# Nanobody substitutions against a YokE-like PH domain protein

The target is a YokE-like PH domain-containing protein from Clostridia.

Target sequence: MAIKIYTENFPEKIMEKLFSNHVISQKDDILAVYVNTFLGHINDACIITPEKIIQWINKRNAVERKVLSFKKIKDITYEEKGLYGYINYHLSTKKTFVIKLNRQDGEKFYNLSRETWEKSEE

Starting nanobody, numbered sequentially along the chain: EVQLVESGGGLVQPGGSLRLSCAASGFTISDYTIAWFRQAPGKEREGVSGINTDIETTYYADSVKGRFTISSDNAKNTVYLQMNSLRPEDTAVYYCARKSPDSDSDDLFGGFDYWGKGTLVTVSS

Structure prediction before any mutation:
């Protein structure tokens, strides 16, 4: 099991898998990629673009894709619990969208999310 | 009254395409997760695909990923299933369903409380 965050020099094989699984499209401008791989397969991924966060999860017998537009975000907070970091995306509807990551990588991805979201607000 | 009405089923050759519609009434589809299920003769009903437009969530069973696309038209209160590259094993009655807002299940295809009557899809030479 291998967990990586990329902000540049995105590995061609990883990007090909994200594209072929319809996680990203040619219209997406990719700023950061979090991937969790096992035996050459992507278990889950999180993608930062200038305008949205994409989460993709390979669940048992299914795949799930979630898209959160920065336009819907009021605030982003971060907390750690046990083995995980939790990024809380607080929406203008008062709902909270949560991404759960490995504790080791959570703060880095939170900082990238927050920096990108703050730029989208300008 | 909550209702879900499927349409668009029919007979199609292998490799062909169909587009199913699920017209909803009595509720606003953008407030709920809506999913497609299918049941072939003699088999258990299985999940196919689901959508929640509030957070732009889509999901697909492994057997249909890359071939089927779920979408919605919130103005028409309708969910669609575009089925491409159809195979004989896709033959089934297709149902759309609404997920209960009270469900706390992590199962992508669990917790559905209202169901349509279904539309038949037959993939055969």
């Amino acid at each position: 099991m291998a967990i990586k965050i990329y902000t540049e020099n995105f590995p061609e094989k990883i990007m090909e898998k994200l594209f072929s699984n319809h996680v990203i499209s040619q219209k997406d401008d990719i700023l950061a990629v979090y991937v969790n791989t096992f035996l050459g397969h992507i278990n889950d991924a999180c993608i930062i673009t200038p305008e949205k966060i994409i989460q993709w999860i390979n669940k048992r017998n299914a795949v799930e894709r979630k898209v959160l537009s920065f336009k819907k975000i009021k605030d982003i907070t971060y907390e750690e619990k046990g083995l995980y970091g939790y990024i809380n995306y607080h929406l203008s509807t008062k709902k909270t969208f949560v991404i759960k990551l490995n504790r080791q990588d959570g703060e880095k991805f939170y900082n990238l999310s927050r920096e990108t979201w703050e730029k989208s607000e300008e | 009254e909550v209702q879900l009405v499927e349409s668009g089923g029919g007979l199609v050759q292998p490799g062909g395409s169909l587009r199913l519609s699920c017209a909803a009434s009595g509720f606003t589809i953008s407030d709920y997760t809506i999913a497609w299920f299918r049941q072939a003769p003699g088999k258990e009903r299985e999940g196919v695909s689901g959508i929640n437009t509030d957070i732009e969530t889509t999901y697909y069973a492994d057997s249909v990923k890359g071939r089927f696309t779920i979408s919605s038209d919130n103005a028409k209160n309708t969910v669609y299933l575009q089925m491409n590259s159809l195979r004989p094993e896709d033959t089934a009655v297709y149902y759309c369903a609404r997920k209960s807002p009270d469900s706390d299940s992590d199962d992508l295809f669990g917790g559905f409380d209202y169901w349509g009557k279904g539309t038949l899809v037959t993939v055969s030479s």

Every structure and outcome here is a computer prediction rather than a laboratory measurement.

1. What happens with isoleucine in place of the binder's Thr58, a CDR2 residue whose backbone hydrogen-bonds to the backbone of target Arg65? The candidate ranks lower than the starting design, which is kept. The backbone bond survives, but the salt bridge between binder Asp54 and target Lys95 disappears. Isoleucine shares threonine's branched shape, so the cost may come from its extra bulk or missing hydroxyl.

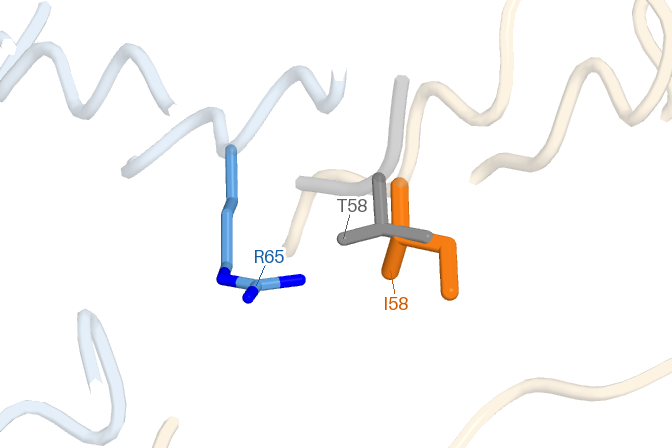
Isoleucine in place of Thr58 near target Arg65, with the old side chain gray, the new one orange and the target's residues blue. Only one of the repeated predictions is pictured each time, with dashes for its possible hydrogen bonds; some don't hold up in repeat predictions, and the text doesn't count them.

2. In CDR3, Leu108 rests against target Lys59, so how does phenylalanine fare in its place? It is predicted to be strongly deleterious and is dropped. No reliable binding arrangement emerges, perhaps because a rigid ring fits poorly where the smaller leucine sits.

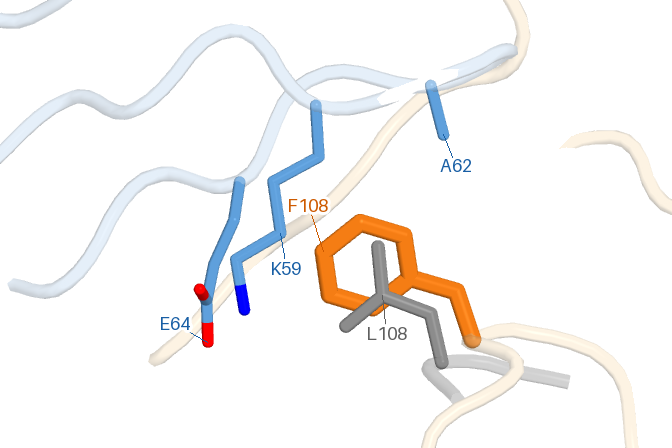
Phenylalanine in place of Leu108, with target Lys59, Ala62 and Glu64.

3. What about phenylalanine in place of Ile29, a CDR1 residue with no consistent contact with the target? This candidate ranks higher and becomes the best design so far. Phe29 makes no lasting contact either, but binder Ile55 now lies against target Leu91. The effect is presumably indirect: the ring may pack within the nanobody and adjust how the nearby CDR2 is presented.

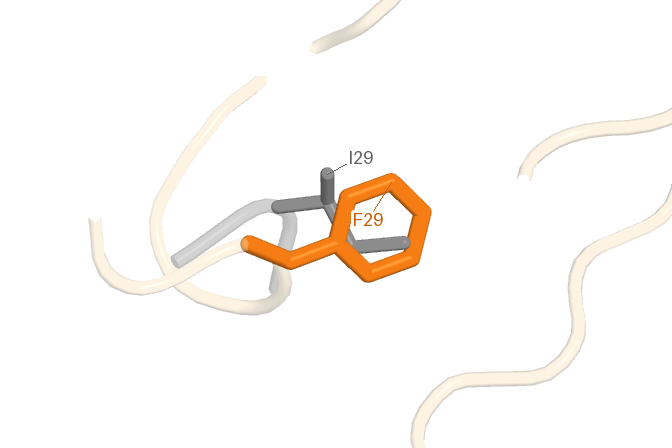
Phenylalanine in place of Ile29, with no target residue close enough to draw.

4. Binder Tyr59, in CDR2, leans on target Glu64; what does asparagine do there? The candidate falls far below the best design so far, which stays as it is. The complex can no longer be modelled with confidence. A short, polar amide probably cannot replace the broad packing surface of an aromatic ring.

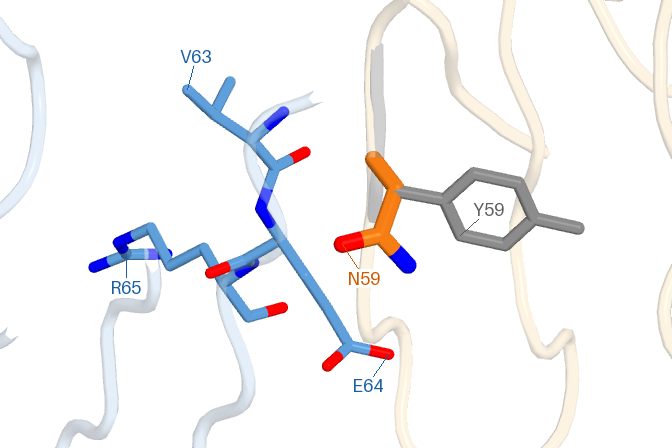
Asparagine in place of Tyr59, overlaid on the earlier design's pose, with target Val63, Glu64 and Arg65.

5. CDR2's Thr57 touches both Glu64 and Lys66 of the target, so what follows from glutamate in its place? The substitution is predicted to be highly deleterious and is discarded. The nanobody finds no dependable position on the target. Although glutamate could in principle pair with Lys66, it also brings a longer side chain and a like charge close to Glu64.

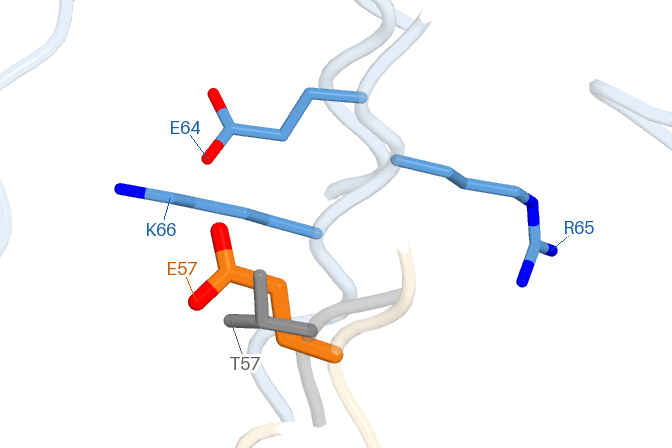
Glutamate in place of Thr57, overlaid on the earlier design's pose, with target Glu64, Arg65 and Lys66.

6. How does the design respond to lysine in place of Asp54, the CDR2 residue that forms a salt bridge with target Lys95 and a backbone hydrogen bond to target Lys72? It ranks much lower, and aspartate stays. The predicted docking becomes uncertain. The likely reason is that lysine removes the partner of Lys95 and puts a positive charge beside an already positive patch.

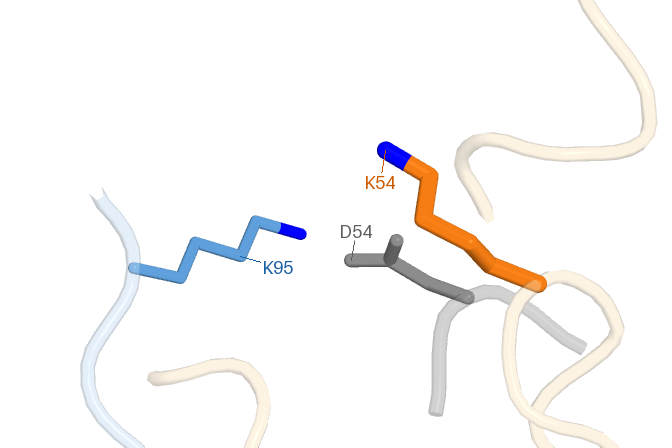
Lysine in place of Asp54, overlaid on the earlier design's pose, with target Lys95.

7. With Phe29 present, what comes of isoleucine in place of Thr58, still paired through its backbone with target Arg65? Again the candidate ranks lower and is set aside. The backbone bond holds, and this time no contact is lost elsewhere. The broken salt bridge in the first candidate therefore seems not to be the whole explanation, and the contacts offer no other.

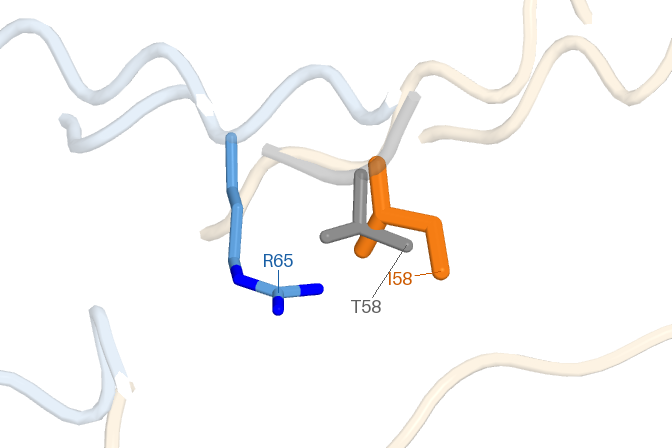
Isoleucine in place of Thr58 in the Phe29 design, with target Arg65.

8. And what of glutamate in place of Thr58, opposite that same target arginine? It is predicted to be severely deleterious, so threonine remains. Glu58 keeps the backbone bond and even adds a salt bridge with Arg65, while binder Ile55 loses touch with target Leu91. A new charge pair is no guarantee of progress: here it apparently fails to make up for losing threonine's compact, branched shape.

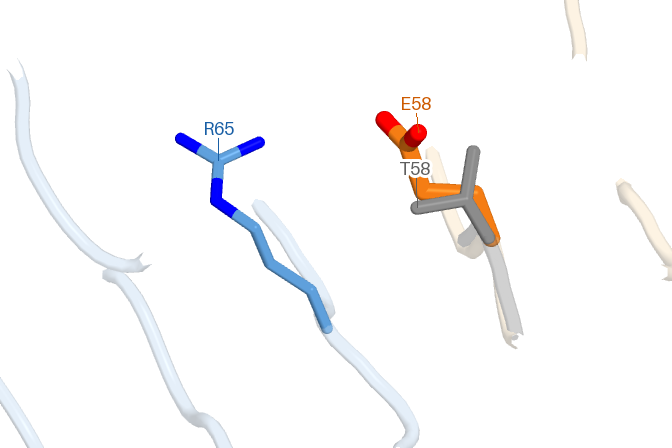
Glutamate in place of Thr58, with target Arg65.

9. Ile55 of CDR2 nestles against target Leu91 and Phe97; what is the effect of lysine in its place? The ranking drops steeply, and the substitution is not kept. No convincing complex is predicted. Both target partners are hydrophobic, and placing a charged amine against them would probably cost it water contacts with little in return.

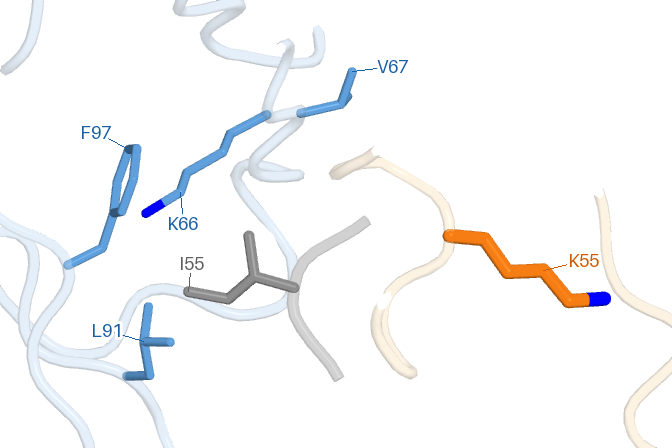
Lysine in place of Ile55, overlaid on the earlier design's pose, with target Lys66, Val67, Leu91 and Phe97.

10. What does phenylalanine do in place of Tyr59, the binder residue lying on target Glu64? The substitution is predicted to be beneficial, and it joins Phe29 in the best design so far. Phe59 still rests on Glu64, so the contacts do not account for the gain. Taken with the asparagine result, this suggests that the ring is what matters and the hydroxyl is dispensable.

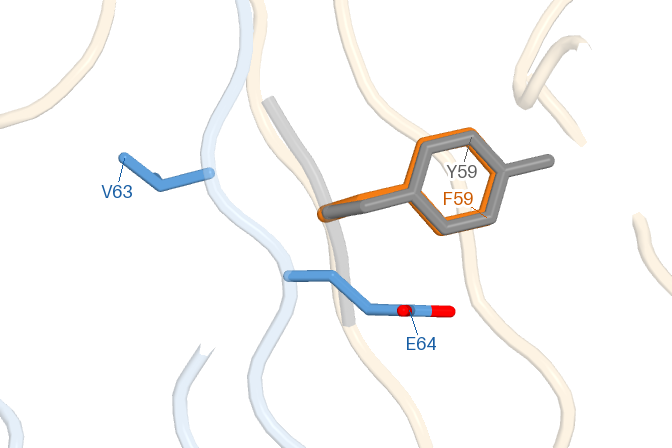
Phenylalanine in place of Tyr59, with target Val63 and Glu64.

11. How does proline fare in place of Phe59, which now supplies that contact with target Glu64? This candidate ranks far lower, and phenylalanine is retained. The binder's placement becomes unreliable. Proline removes the aromatic surface and also constrains the backbone, probably distorting the stretch where binder Thr58 and Tyr60 pair with the backbone of target Arg65 and Val63.

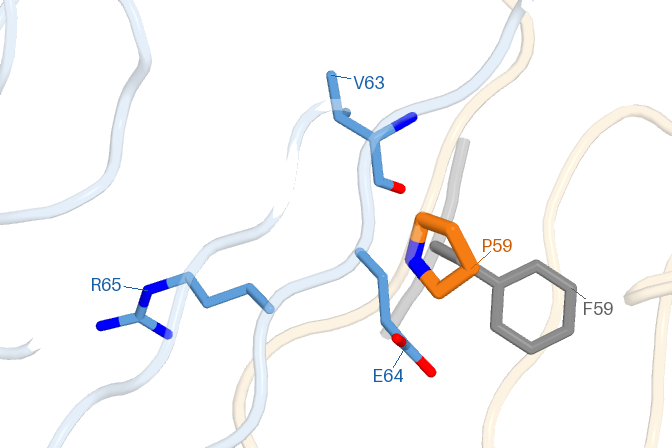
Proline in place of Phe59, overlaid on the earlier design's pose, with target Val63, Glu64 and Arg65.

12. Returning to Thr58 and its backbone bond to target Arg65, what happens with asparagine in its place? The prediction is strongly deleterious, leaving the best design so far unchanged. The bond persists, so the contacts do not explain the fall. Asparagine is polar like threonine but lacks its branch at the beta carbon, a feature that favors extended strands.

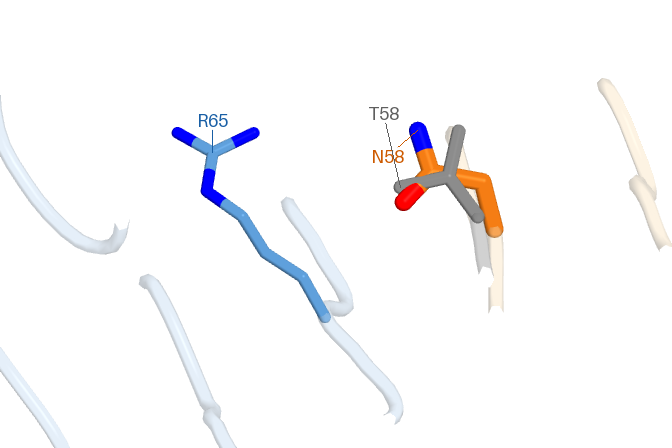
Asparagine in place of Thr58, with target Arg65.

13. What about serine in place of Thr58, at the same pairing with target Arg65? It too ranks much lower and is dropped. The backbone bond is again intact, and serine retains a hydroxyl, lacking only threonine's methyl group. Since beta-branched isoleucine costs less than glutamate, asparagine or serine, a reasonable inference is that branching steadies this strand, with threonine the best fit.

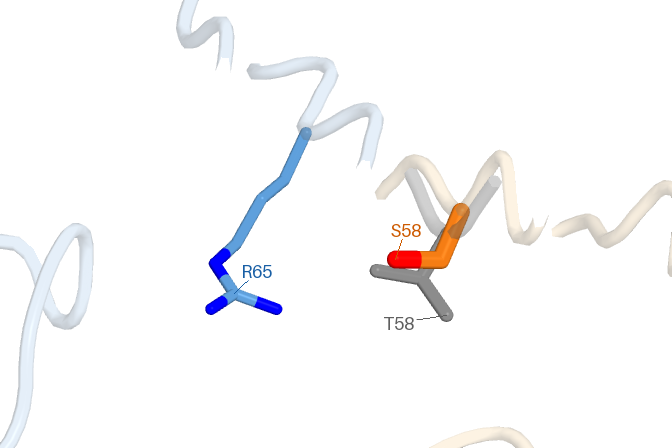
Serine in place of Thr58, with target Arg65.

14. Binder Leu108 by now touches target Glu64 as well as Lys59, so what does histidine do in its place? A large fall in rank follows, and leucine stays. No well-defined complex emerges. A flat, polar ring may be a poor match for the hydrocarbon stems of those charged target side chains.

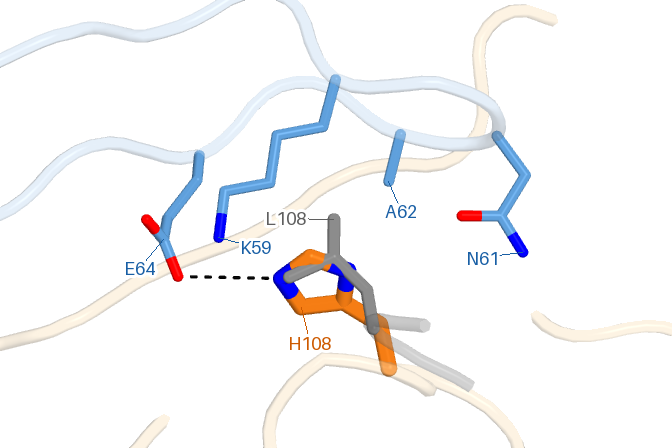
Histidine in place of Leu108, with target Lys59, Asn61, Ala62 and Glu64.

15. How does glutamine in place of Leu108 affect the design, at that same spot against target Lys59 and Glu64? It is predicted to be very deleterious and is not carried forward. The nanobody docks differently, and Gln108 has no stable contact with the target. This suggests that leucine's nonpolar tip helps fix the binder's orientation.

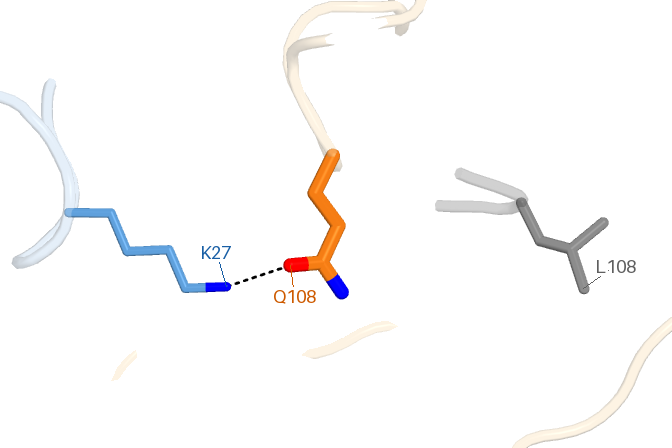
Glutamine in place of Leu108, with the earlier binder overlaid on the candidate's pose and target Lys27 drawn.

16. With Phe29 and Phe59 both present, what results from phenylalanine in place of Leu108, the neighbor of target Lys59 and Glu64? Once more the candidate ranks far lower and is discarded. This time the ring settles against target Lys59, Ala62 and Glu64, but binder Asp54 stops packing against target Lys95. Being hydrophobic seems insufficient, and the larger ring may shift the binder enough to loosen the fit elsewhere.

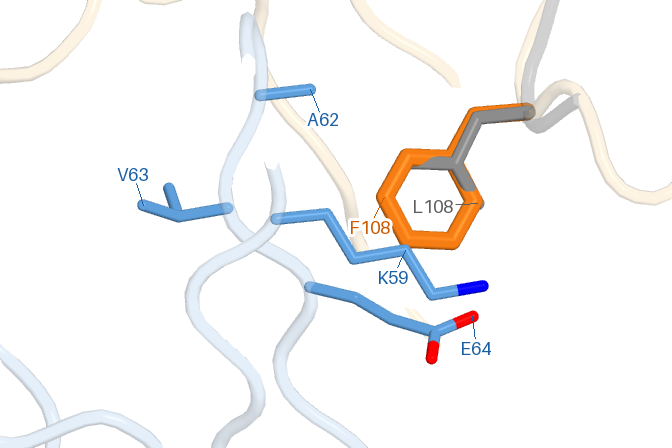
Phenylalanine in place of Leu108, with target Lys59, Ala62, Val63 and Glu64.

17. What happens with lysine in place of Thr57, where the binder meets target Glu64 and Lys66? The substitution is predicted to be strongly deleterious, so Thr57 is kept. The docking is again unresolved. With both glutamate and lysine faring badly, the site probably favors a short, uncharged residue, as either charge would meet a like-charged neighbor.

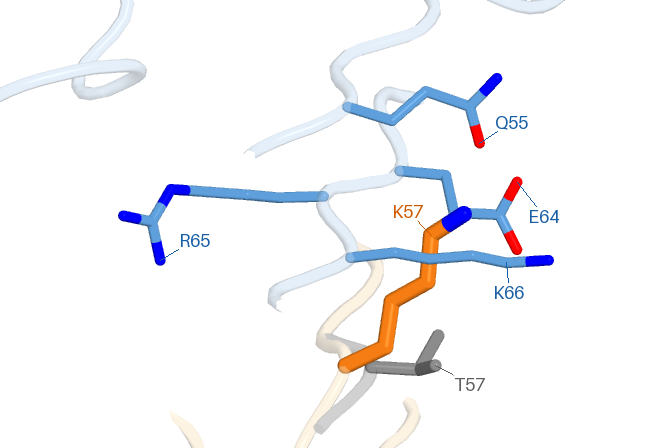
Lysine in place of Thr57, overlaid on the earlier design's pose, with target Gln55, Glu64, Arg65 and Lys66.

18. Binder Asp54 packs and forms a salt bridge with target Lys95, and makes a backbone hydrogen bond to target Lys72; what does phenylalanine do in its place? The candidate ranks far below the best design so far and is dropped. No trustworthy arrangement is found. A neutral ring fails just as lysine does, which points to a need for aspartate's negative charge, its small size or both.

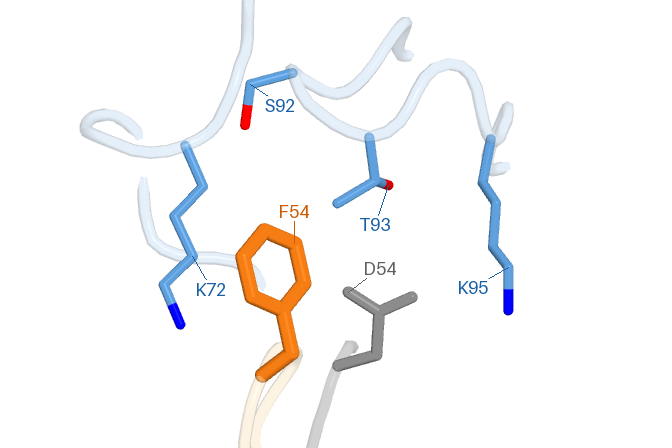
Phenylalanine in place of Asp54, with target Lys72, Ser92, Thr93 and Lys95.

The best design overall is candidate 10, with phenylalanine in place of both Ile29 and Tyr59. It ranks far higher than the starting nanobody, and its interface is predicted with moderate confidence.

Final sequence: EVQLVESGGGLVQPGGSLRLSCAASGFTFSDYTIAWFRQAPGKEREGVSGINTDIETTFYADSVKGRFTISSDNAKNTVYLQMNSLRPEDTAVYYCARKSPDSDSDDLFGGFDYWGKGTLVTVSS

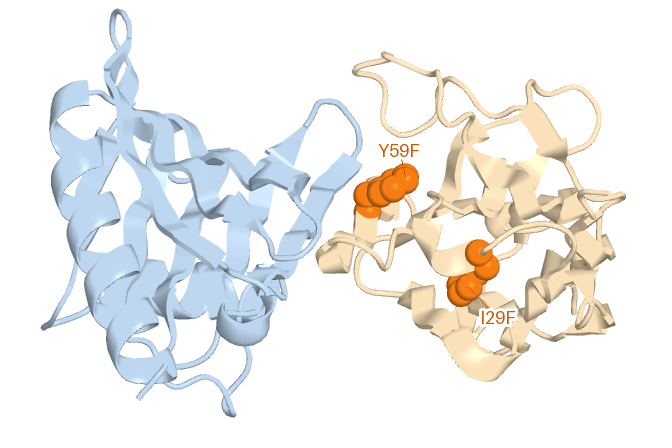
The whole final complex, with the target pale blue, the binder pale orange and the side chains that differ from the start as orange spheres.

The predictions favor a binder that lays CDR2 and the adjoining framework along the target's strand. Binder Glu56, Thr58, Tyr60 and Asp62 pair through their backbones with target Val67, Arg65, Val63 and Asn61, respectively. Binder Asp62 also hydrogen-bonds to the backbone of target Ala62, and binder Lys65 packs against target Val63. Of these binder positions only 58 is varied, and it prefers threonine, probably for its small, beta-branched side chain.

Elsewhere on the binder, the favored side chains are a short acid at 54 for target Lys95, a hydrophobe at 55 for target Leu91 and Phe97, and a small neutral residue at 57 beside target Glu64 and Lys66. Position 59 does best with phenylalanine against target Glu64, and position 108 with leucine against target Lys59 and Glu64. Phenylalanine at 29 appears to help from outside the interface.

The predictions argue against losing the acid at 54, adding charge at 55 or 57, using unbranched or long side chains at 58, removing the aromatic ring at 59, and putting polar or aromatic residues at 108. Extra contacts do not rescue the candidates that gain them at 58 or 108, so preserving the overall fit appears to matter more.